Student: What surface does this minibinder cover on its target, dUTP diphosphatase from Calditrichota?

Target: MKIRIYRKDKSVPLPERKTSRSVGLDVYAAETVVVRAGEVVLVPTGLIIESPPGYYFKIFIRSGFAVKYGVSLANDVGIVDEDYCGPEDEVKIALVRHYNPHNPQNDEPLIIEKGTRIAQIIFEKNALPDIEWDEQDSPDFAGKTRGGFGSTGLK

Starting binder: GHDDDSEETEELRREILKILYQIIDAVMRGEEIDEDDAEELIRLVEAYVRRSGDTDYVRRIIRAFRALAEKGDDPALRRLIADLEAILAEHN

Tutor: Binder helices 1 and 3 cover a hydrophobic patch formed by the target's V34, P109 and I111, bordered by its charged R36, D107, E108 and E113. All structures and outcomes here are computed, without experimental testing.

Student: How does L to G at position 17 affect recognition of the target?

Tutor: Predicted recognition suffers badly. Binder L17, in helix 1, rests against target D107 and E108; with glycine, no reliable pose emerges. Glycine probably removes packing and loosens the helix. The starting design remains the parent.

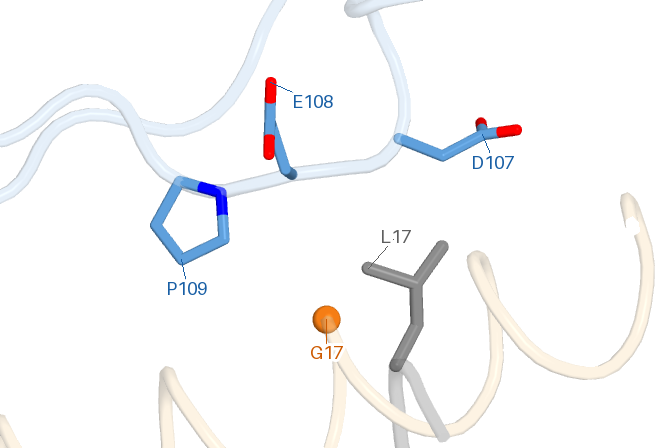
L to G at position 17 beside target D107, E108 and P109, with the old side chain gray, the new orange and target residues blue. These views use one predicted model apiece and draw its polar contacts as dashes; the discussion ignores those that don't recur across predictions.

Student: Is binding worse or better with Y to W at position 21?

Tutor: Better, as predicted. The helix 1 tyrosine lies against target R36, D107 and P109, hydrogen bonding to the D107 and E108 backbone. Tryptophan keeps R36, P109 and the D107 bond, and reaches target V34. Its broader ring may cover the patch better, though some contacts elsewhere come and go. This becomes the parent.

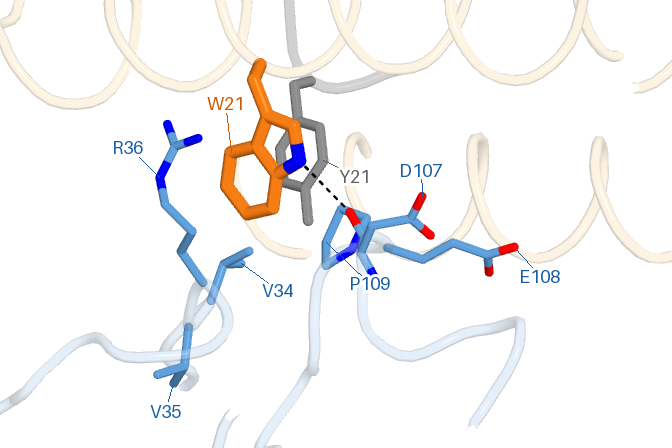
Y to W at position 21, with target V34, R36, D107 and P109.

Student: Can I order I to V at position 61 with A to I at position 64 without losing binding?

Tutor: Yes, predicted binding holds steady. In helix 3, position 61 has no lasting target contact either way. Position 64 keeps target P109 but loses I111, and binder W21 loses its backbone bond. The parent stays.

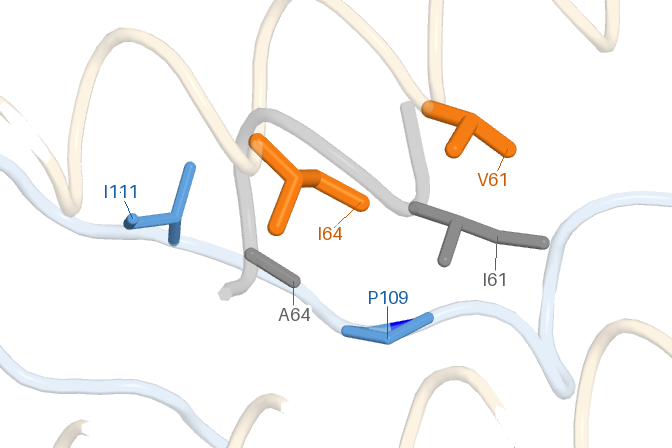
A to I at position 64 and I to V at position 61, with target P109 and I111.

Student: Would L to I at position 17 with E to D at position 70 be worth keeping?

Tutor: Not especially; computed binding barely changes, so neither is kept. Isoleucine meets target D107 and E108 as leucine does. The shorter aspartate in helix 3 drops a hydrogen bond to target T32, apparently at little cost.

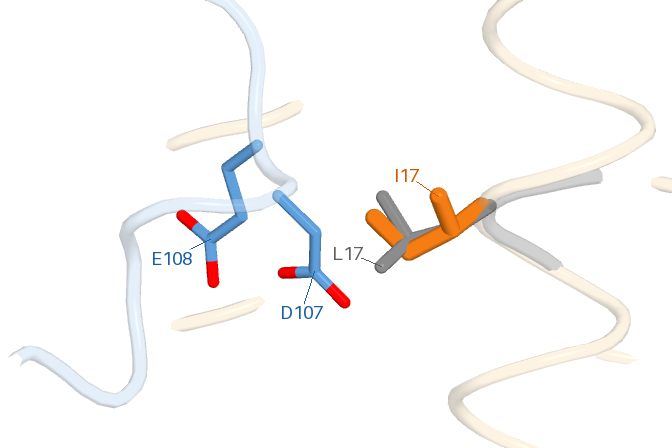
L to I at position 17, with target D107 and E108.

Student: What happens to recognition with D to E at position 25 and L to D at position 68?

Tutor: Modelled recognition falls sharply, and both are dropped. In the parent, D25 in helix 1 forms a salt bridge with target R36, and L68 in helix 3 touches target V34. The variant has no dependable pose. Putting a charge against valine seems the likelier problem, but the swaps aren't separated.

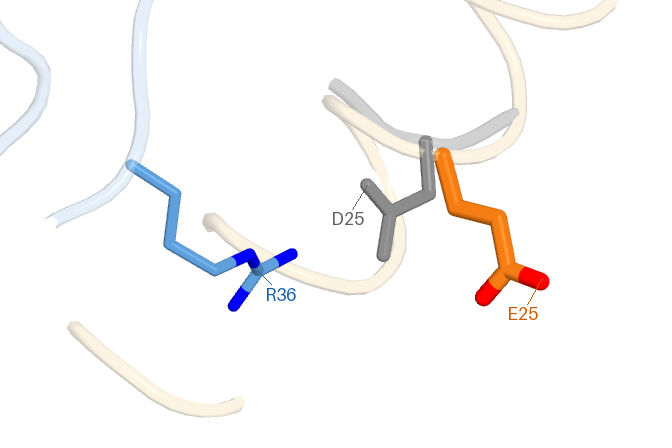
D to E at position 25, overlaid on the parent's pose, with target R36.

Student: Worse or better with E to R at position 31, D to S at position 34 and A to I at position 64?

Tutor: Predicted binding is better, giving a new parent. Binder positions 31 and 34 lie in a loop, without steady target contact before or after. Position 64 again keeps target P109 and loses I111. The contacts don't explain the gain. Removing loop acids might suit this acidic site, but no single swap can be credited.

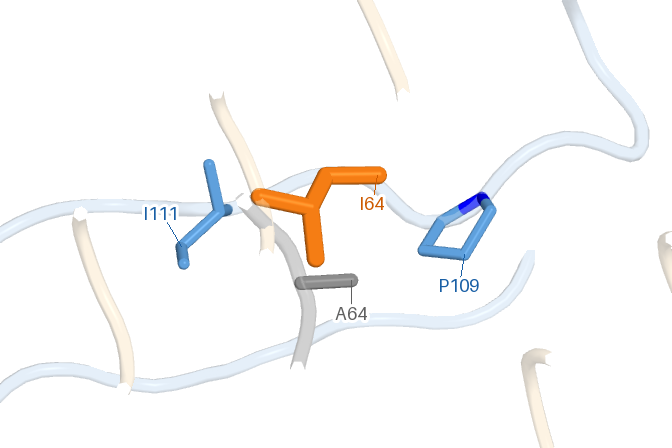
A to I at position 64, with target P109 and I111.

Student: Can I safely order I to V at position 24?

Tutor: Yes, binding is expected to improve, and this becomes the parent. Both side chains sit in helix 1 against target V34 and P109. Binder W21 now also touches target E108, so the smaller valine may let its neighbour settle closer.

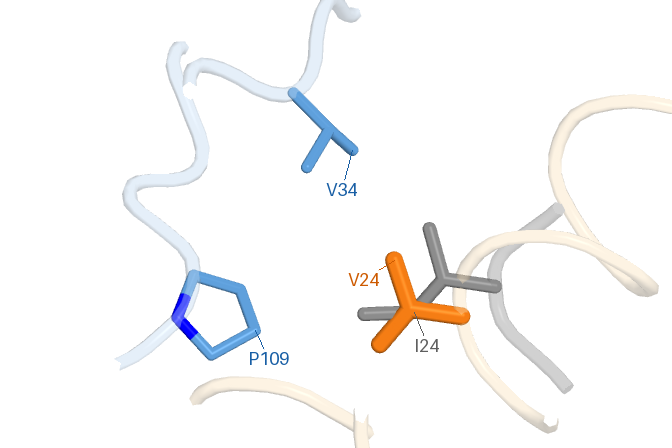
I to V at position 24, with target V34 and P109.

Student: Would L to V at position 17, M to N at position 28 and R to E at position 60 be worth adopting?

Tutor: No, predicted binding declines steeply, so the parent stands. Valine still meets target D107 and E108, but position 28 in helix 1 loses target V34. Binder R60, in helix 3, lies against target Q105 and forms a salt bridge with E108; glutamate merely grazes I111, and the pose shifts. Charge repulsion is plausible, though the other swaps may contribute.

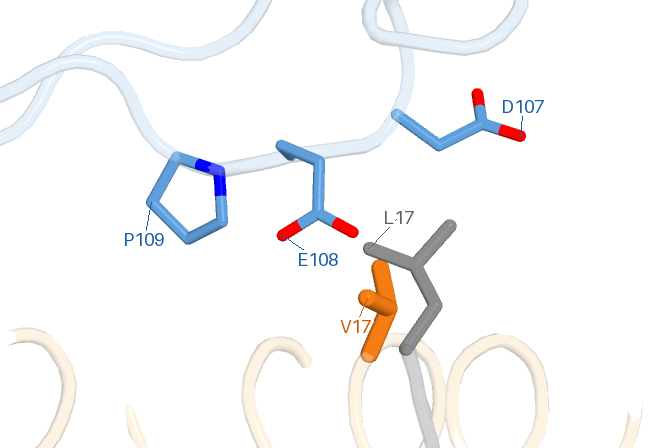
L to V at position 17, with target D107, E108 and P109.

Student: How does R to M at position 60 alone affect recognition?

Tutor: Computed recognition suffers severely, and the swap is discarded. No credible pose replaces the parent's contacts with target Q105 and E108. Methionine is long but uncharged, which suggests that arginine's salt bridge matters.

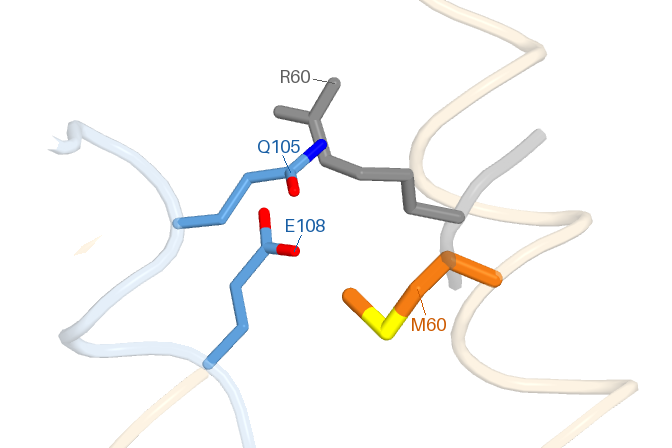
R to M at position 60, with target Q105 and E108.

Student: Is binding worse or better with L to H at position 17 and R to N at position 60?

Tutor: Far worse in the prediction, so neither stays. Both original residues touch target E108, and the variant finds no convincing pose. Losing arginine could suffice, leaving histidine's effect unknown.

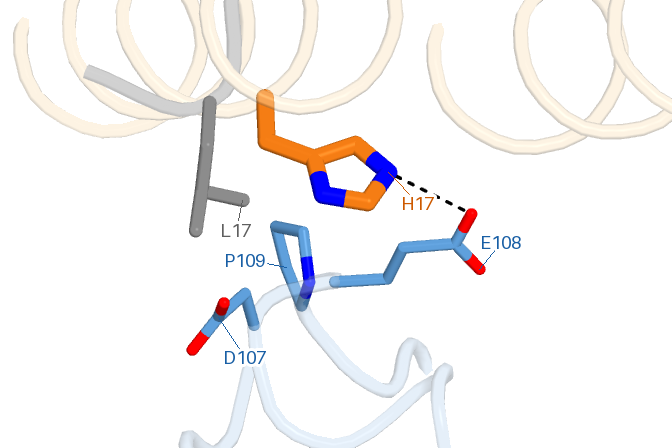
L to H at position 17, with target D107, E108 and P109.

Student: Can I order V to I at position 24, R to W at position 60 and E to Q at position 70 without worry?

Tutor: No, binding is predicted to drop greatly, and the parent is unchanged. Isoleucine keeps target V34 and P109, while glutamine trades a faint touch on target E113 for a hydrogen bond to T32. Tryptophan lies against target E108 and P109 but cannot form arginine's salt bridge. Binder R13 also loses its bridge to target D107. Ring packing seems a poor substitute for charge pairing.

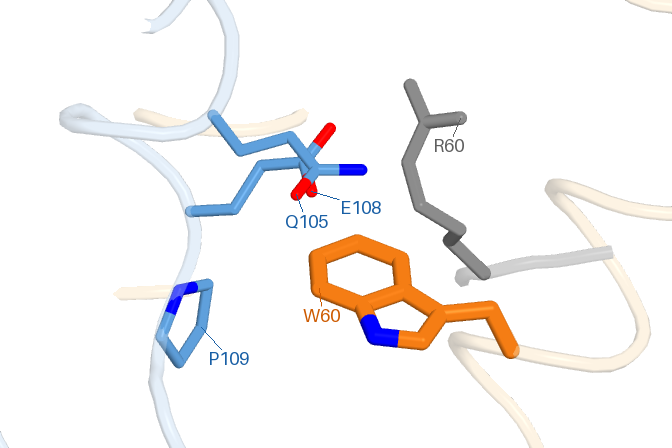
R to W at position 60, with target Q105, E108 and P109.

Student: Would I to P at position 64 with K to I at position 71 be worth keeping?

Tutor: No, modelled binding declines drastically, so both go. In the parent, I64 covers target P109 and I111, while K71 only brushes target T32. The variant has no trustworthy pose. Proline probably disrupts helix 3, though its effect isn't isolated.

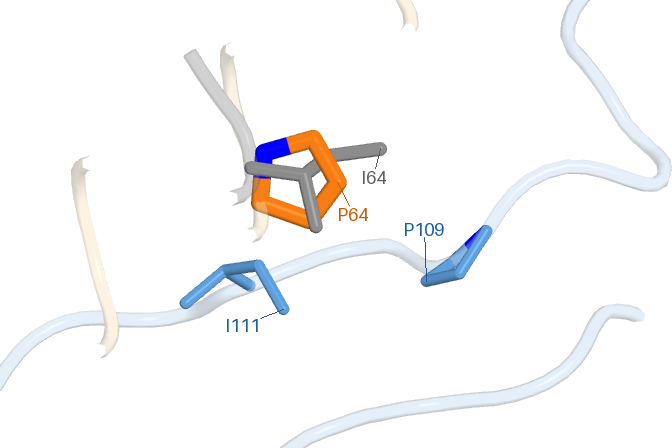
I to P at position 64, overlaid on the parent's pose, with target P109 and I111.

Student: What do V to L at position 24 and R to Y at position 60 do to recognition?

Tutor: Predicted recognition suffers heavily, and the parent stays. Leucine keeps target P109 but loses V34. Tyrosine hydrogen bonds to the target's P109 backbone, giving up Q105 and E108. Binder R13 switches from target D107 to E108, which apparently doesn't compensate.

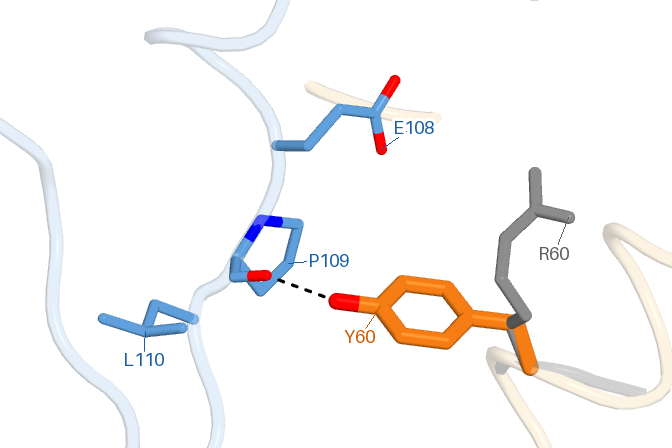
R to Y at position 60, with the old binder overlaid on the new pose, beside target E108, P109 and L110.

Student: Worse or better with A to K at position 67 and E to N at position 70?

Tutor: Computed binding is better, and both enter the parent. In helix 3, lysine keeps alanine's contacts with target I111 and E113. Asparagine hydrogen bonds to E113, which glutamate scarcely touches, and binder L68 regains target I111. Adding positive charge and removing an acid near E113 may both help, but the credit can't be divided.

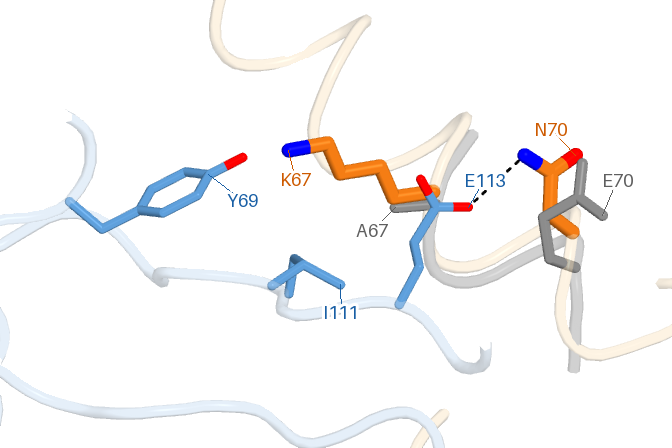
A to K at position 67 and E to N at position 70, with target Y69, I111 and E113.

Student: Can I order R to E at position 59 without losing binding?

Tutor: Yes, predicted binding holds steady, though the swap isn't carried forward. Neither side chain at this helix 3 position has steady target contact, which probably explains the tolerance.

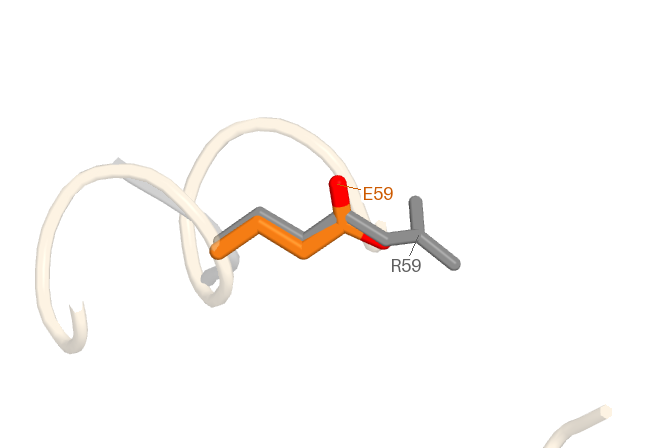
R to E at position 59, with no target residue close enough to draw.

Student: Which design is best overall?

Tutor: The parent from round 14, predicted to bind far better than the start, with a confidently modelled interface. Its swaps leave W21, V24, R31, S34, I64, K67 and N70.

Final binder: GHDDDSEETEELRREILKILWQIVDAVMRGREISEDDAEELIRLVEAYVRRSGDTDYVRRIIRIFRKLANKGDDPALRRLIADLEAILAEHN

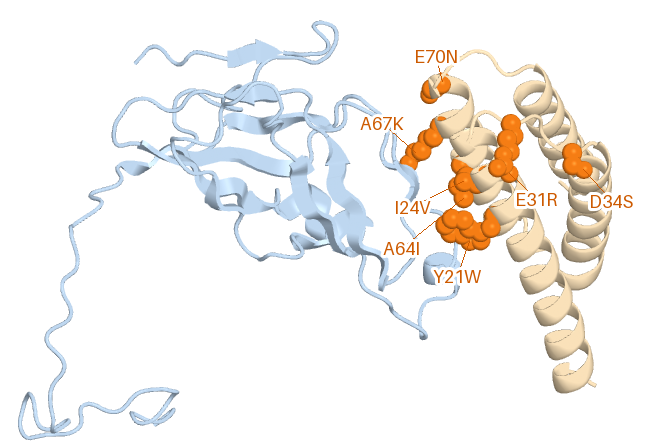
The final complex, with the target pale blue, the binder pale orange and side chains differing from the start as orange spheres.

Student: So what does this target want from a binder?

Tutor: The predictions favor hydrophobic cover for the target's V34, P109 and I111: tryptophan at binder position 21 and compact valine at 24, supported by L20, M28, I64 and L68. Position 17 suits leucine and appears to tolerate isoleucine.

Around that patch, they favor complementing the target's acids: binder R13 with D107, K67 and N70 together near E113, and especially R60 with E108, since every variant replacing that arginine fares far worse. They argue against glycine at binder position 17 and, less certainly because other swaps accompany them, against proline at 64 and aspartate at 68.